Client: The target is a bacterial MarR family transcriptional regulator: MSEKKTTVSPLEEHLGLWMRRVSNHVSQRFADGLAAREIAVAEWVLLRELFNAAAEPSALAERIGMTRGAITKIVDKLVAKGFAQRVSREDDRRFQRVELTAAGKKIVPILAEIADANDAACFAGLHKSERTQLIALLKKLADTMELRYIPTE

The starting minibinder is: SIEERIEIVEEIITALEMMQVELNEAVARIARRLRREAGGENRERVEEIIAKLHIIKNAINFVLQEEIPELRRMLAELERIRREEEEQ

Consultant: Every structure and outcome here is a computer prediction, with nothing measured in a lab.

Client: What does N58L/F62Y, on the binder's second helix, do?

Consultant: It comes out about level with the start in the prediction. The original side chains only graze target N24 and R20, while L58 and Y62 rest against them, respectively. Fuller contact brings no net gain here, so the starting design remains the reference.

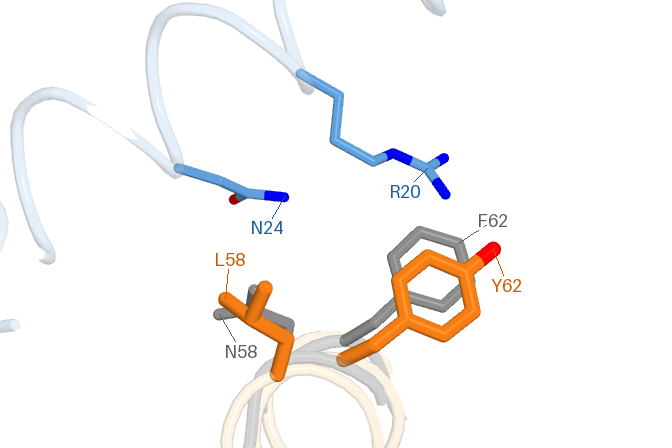
N58L/F62Y near target R20 and N24, with old side chains gray, new ones orange and target residues blue. Only one of the repeated predictions is pictured each time, with dashes for its possible hydrogen bonds; the description keeps to bonds found in a majority of the models.

Client: And E22G/R35V, on the first helix?

Consultant: This candidate underperforms in silico and is dropped. In the reference, binder E22 just brushes target K77, and binder R35 forms a salt bridge with target D32. The candidate has no reliable pose to inspect. Valine cannot make that bridge and glycine tends to loosen helices, so either mutation could be responsible.

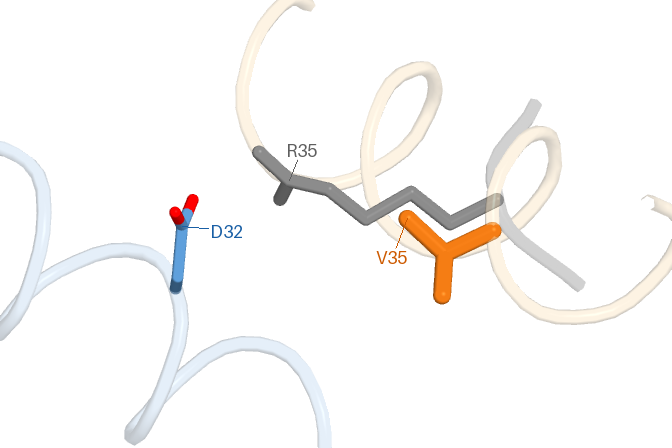
R35V beside target D32.

Client: What about E17Q/E25H, also on the first helix?

Consultant: It is predicted to bind better and becomes the reference. Binder E17 hydrogen-bonds to target T67 and its backbone. Q17 bonds to the backbone of both G65 and T67 in that loop, plausibly because its amide can donate hydrogen bonds as well as accept them.

Binder E25 pairs with target K77 but sits near the like-charged E43. H25 gives up both the attraction and the repulsion, and lies against target E38, I39 and A40. Either mutation could supply the gain.

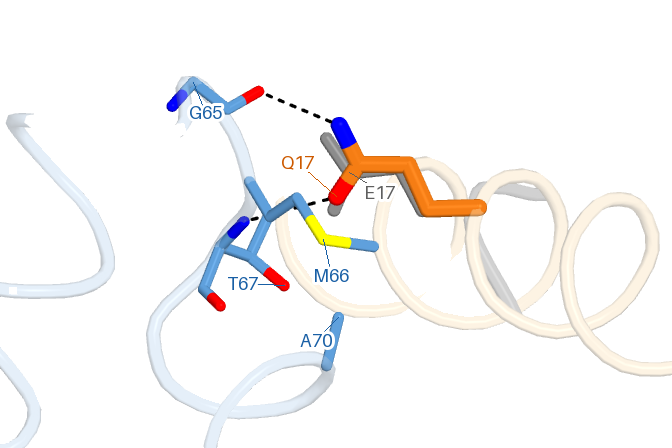
E17Q with target G65, M66, T67 and A70.

Client: How does E48R/E66Q on the second helix compare?

Consultant: It scores about the same, and the reference stays. Neither binder position keeps up a contact with the target before or after, which probably explains why removing two negative charges matters so little.

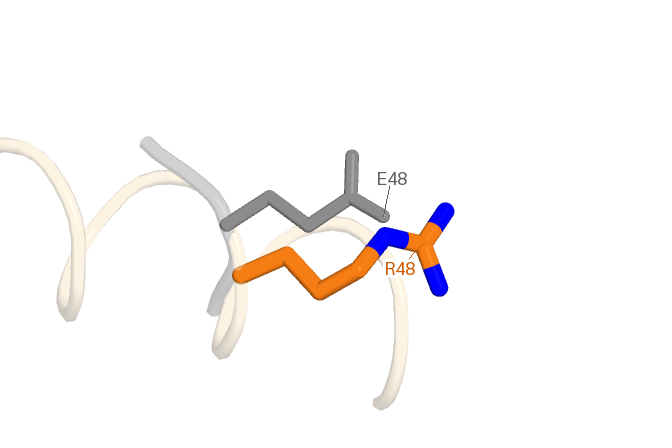
E48R, with no target residue close enough to show.

Client: What happens with Q17V/N58T, one mutation in each of those helices?

Consultant: The candidate falls far behind in the prediction and is discarded. In the reference, binder Q17 bonds to the target loop's backbone and binder N58 leans on target N24. No trustworthy pose emerges afterward. Valine's side chain cannot hydrogen-bond, and both replacements are beta-branched, which helices tend to dislike, but these possible causes cannot be separated.

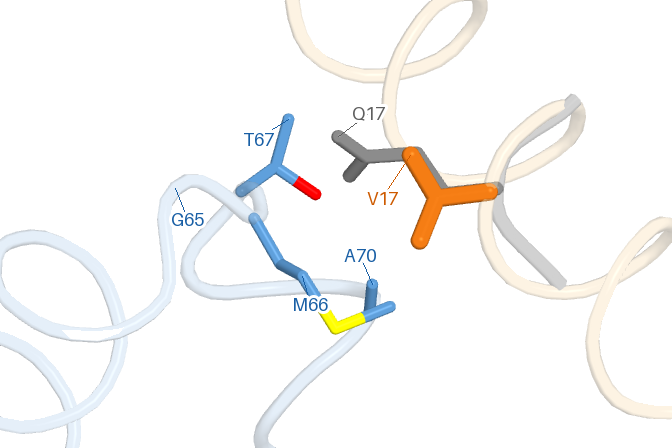
Q17V laid onto the earlier design's pose, with target G65, M66, T67 and A70.

Client: And H54Q/I55A, neighbors on the second helix?

Consultant: This pair outperforms the reference in silico and replaces it. Binder Q54 sits against target Q28, as H54 does, and binder K57 now reaches Q28 too. Position 55 has no lasting target contact with either side chain. A flexible amide may suit the polar Q28, or alanine may help the helix settle; neither mutation is tested alone.

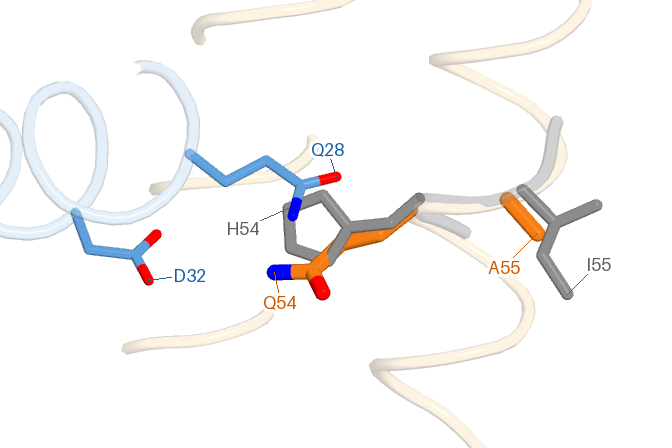
H54Q/I55A near target Q28 and D32.

Client: What does N24Q/A28V do on the first helix?

Consultant: It is expected to be a weaker binder, so it is not kept. Binder N24 hardly reaches target E153, whereas Q24 touches A31, V41 and E153. Binder V28 extends alanine's contact with target A31 to D32 and A35.

However, target D32 trades its salt bridge with binder R35 for one with binder R32. Binder H25 also loses target I39, and binder K57 loses target Q28. The added bulk may be shifting a close fit.

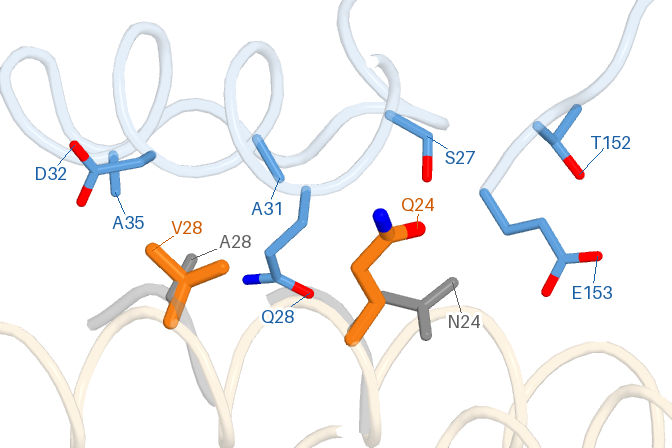
N24Q/A28V among target residues including A31, D32, A35 and E153.

Client: What about R32L alone, further along that helix?

Consultant: It scores above the reference and is carried forward. Binder R32 and L32 both lie against target A36, so the partner is unchanged. The likely benefit is chemical: leucine covers alanine's methyl group without bringing a charge to a nonpolar spot, and it fits well in a helix.

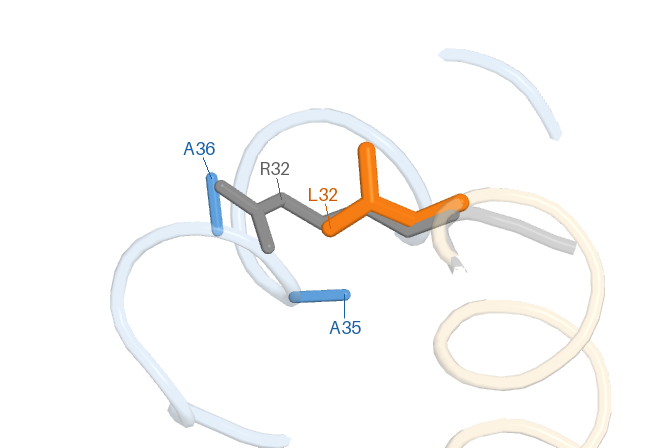
R32L beside target A35 and A36.

Client: And R29L/R72S, on the first and second helices respectively?

Consultant: This candidate comes out ahead in the prediction and is the new reference. Binder R29 only skims target A35, while L29 settles onto it. Binder R72 hydrogen-bonds to target Y149 and the G65 backbone, yet S72 holds no contact at all. Those bonds are evidently dispensable in this combination. Leucine on the alanine patch is a plausible source of the gain, though its effect is not isolated.

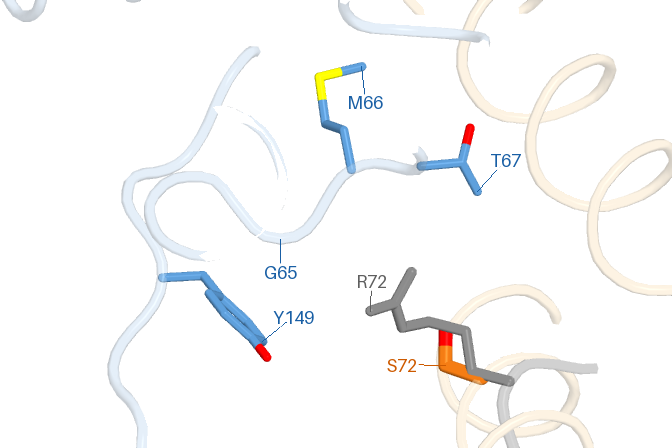
R72S near target G65, M66, T67 and Y149.

Client: How does Q17E/E22A fare on the first helix?

Consultant: It is predicted to bind far worse, and the reference stands. Restoring glutamate at binder position 17 keeps hydrogen bonds to target T67 but loses the one to the G65 backbone. Binder E22 forms a salt bridge with target K77 in the current reference, and alanine leaves that lysine without this partner. Both losses may contribute.

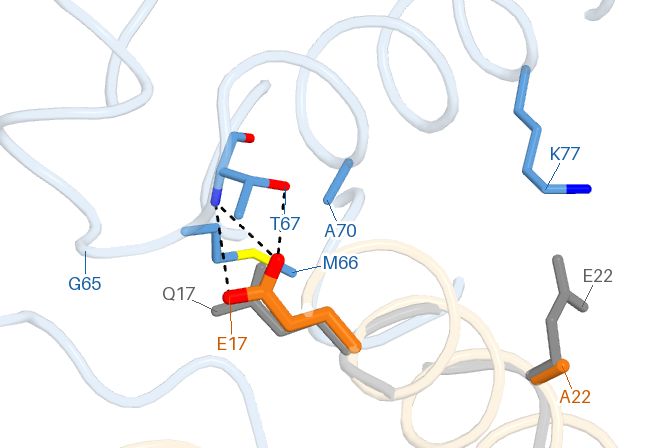
Q17E/E22A with target G65, M66, T67, A70 and K77.

Client: What about K57R on the second helix?

Consultant: The prediction is essentially unchanged, so lysine stays. Binder K57 hydrogen-bonds to target Q28, while R57 bonds to target S27 and rests along Q28. Both are long and positive, and trading one polar partner for its neighbor seems an even exchange.

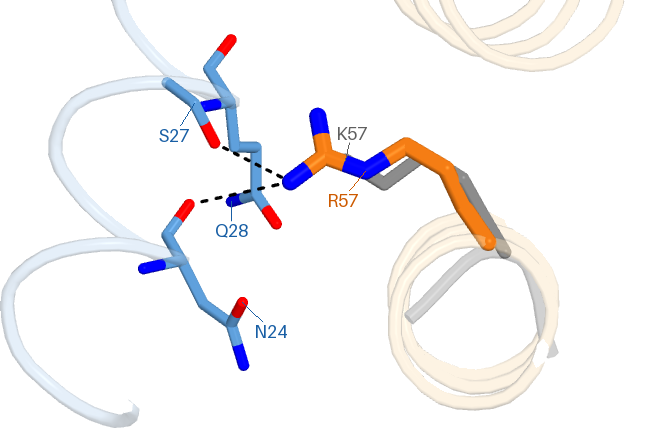
K57R with target N24, S27 and Q28.

Client: And Q17M/V21L, a turn apart on the first helix?

Consultant: It scores far below the reference and is set aside. Binder M17 touches target M66, T67 and A70 but makes neither of glutamine's backbone hydrogen bonds. Binder L21 reaches target A40 and I74 as well as valine's partner, A42. The extra nonpolar contact apparently cannot replace those bonds, or leucine may crowd the site.

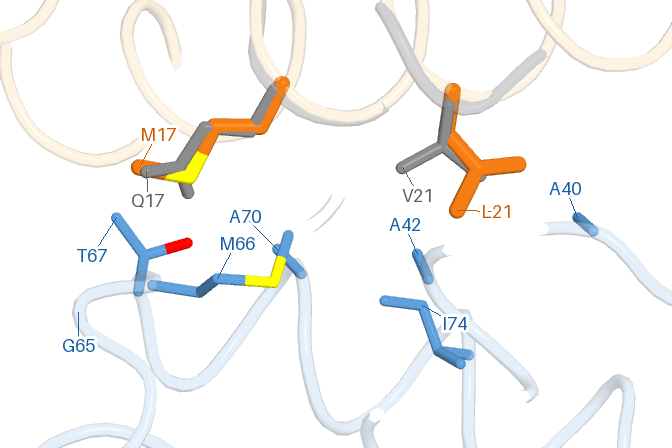
Q17M/V21L among target residues including A40, A42, M66, T67 and I74.

Client: What does A26G do on that helix?

Consultant: It performs about equally in silico and is not adopted. Neither alanine nor glycine at this binder position holds a target contact, and any cost to the helix does not show in the prediction.

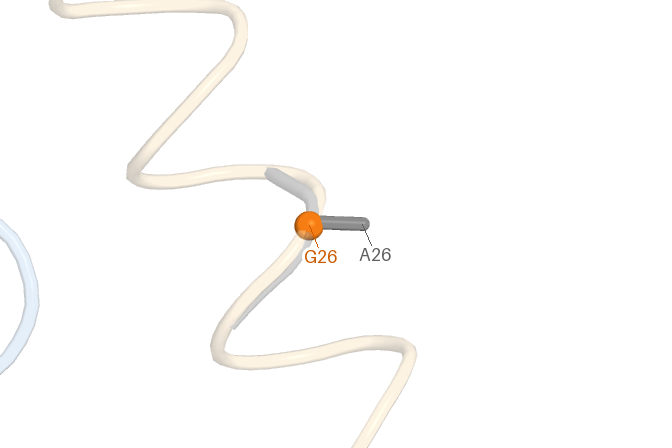
A26G, with no target residue near enough to draw.

Client: How about Q17T/E22Y?

Consultant: It comes out behind in the prediction, leaving the reference in place. Binder T17 touches target M66 and A70 without the backbone bonds, probably because it is too short. Binder Y22 lies against target A40, E43 and K77 and hydrogen-bonds to E43, but the K77 salt bridge is gone. The new contacts do not appear to cover those losses.

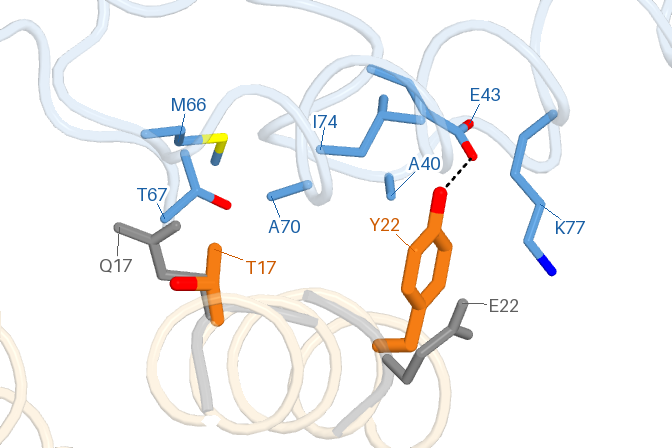
Q17T/E22Y among target residues including A40, E43, M66, A70 and K77.

Client: And T14V/L32I, both on the first helix?

Consultant: This one is expected to bind more weakly and is not kept. Binder V14 stays against target G69 and K73 but lacks threonine's hydroxyl, so the hydrogen bond to target T67 disappears. Nearby, binder Q17 gains a bond to T67 but loses the one to the G65 backbone. Binder L32, which in this reference rests on target A35, becomes an isoleucine touching both A35 and D32. Disturbed bonding at the loop or isoleucine's branching could explain the drop.

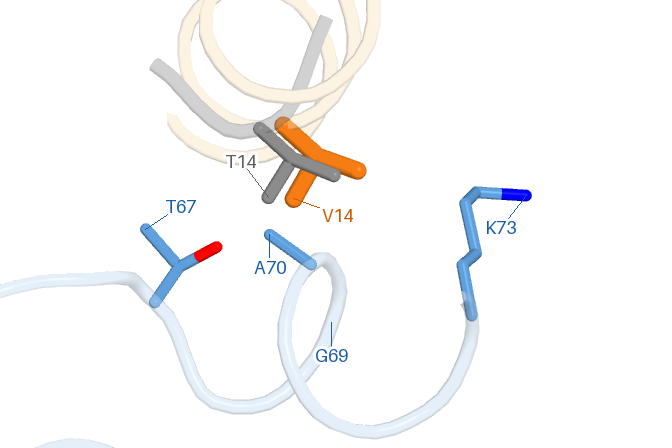
T14V with target T67, G69, A70 and K73.

Client: Which design is best overall?

Consultant: The one carrying E17Q/E25H/R29L/R32L/H54Q/I55A/R72S. It is predicted to bind far better than the start, with a confidently modelled interface.

Its sequence is: SIEERIEIVEEIITALQMMQVELNHAVALIALRLRREAGGENRERVEEIIAKLQAIKNAINFVLQEEIPELSRMLAELERIRREEEEQ

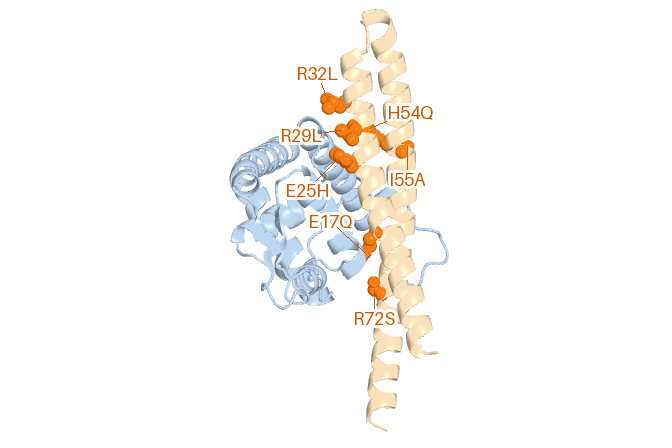
The final complex, with the target pale blue, the binder pale orange and side chains that differ from the start as orange spheres.

Client: So what does this target want from a binder?

Consultant: The predictions favor a first helix with hydrogen bonders at one end and leucines toward the other. Binder T14 and Q17 engage the target's G65 to T67 loop, and binder E22 pairs with target K77. Every candidate replacing one of these three underperforms, though always alongside a second mutation.

Through the middle, binder M18 covers target A70, K73 and I74, V21 meets target A42, and H25 lies along the target's E38 to A40 loop. Binder Q20 bonds to target E153, but neither it nor M18 is varied. Further on, the predictions favor leucines over arginines at binder positions 29 and 32, against target A35, with the clearest evidence at 32. Binder R35 pairs with target D32. On the second helix, polar Q54 and K57 hydrogen-bond to target Q28, and arginine serves about as well at 57.

The predictions argue against trading the loop hydrogen bonds or the K77 salt bridge for more surface contact, and suggest caution with extra bulk at binder positions 21, 24 and 28. Several candidates touch more of the target and still come out behind.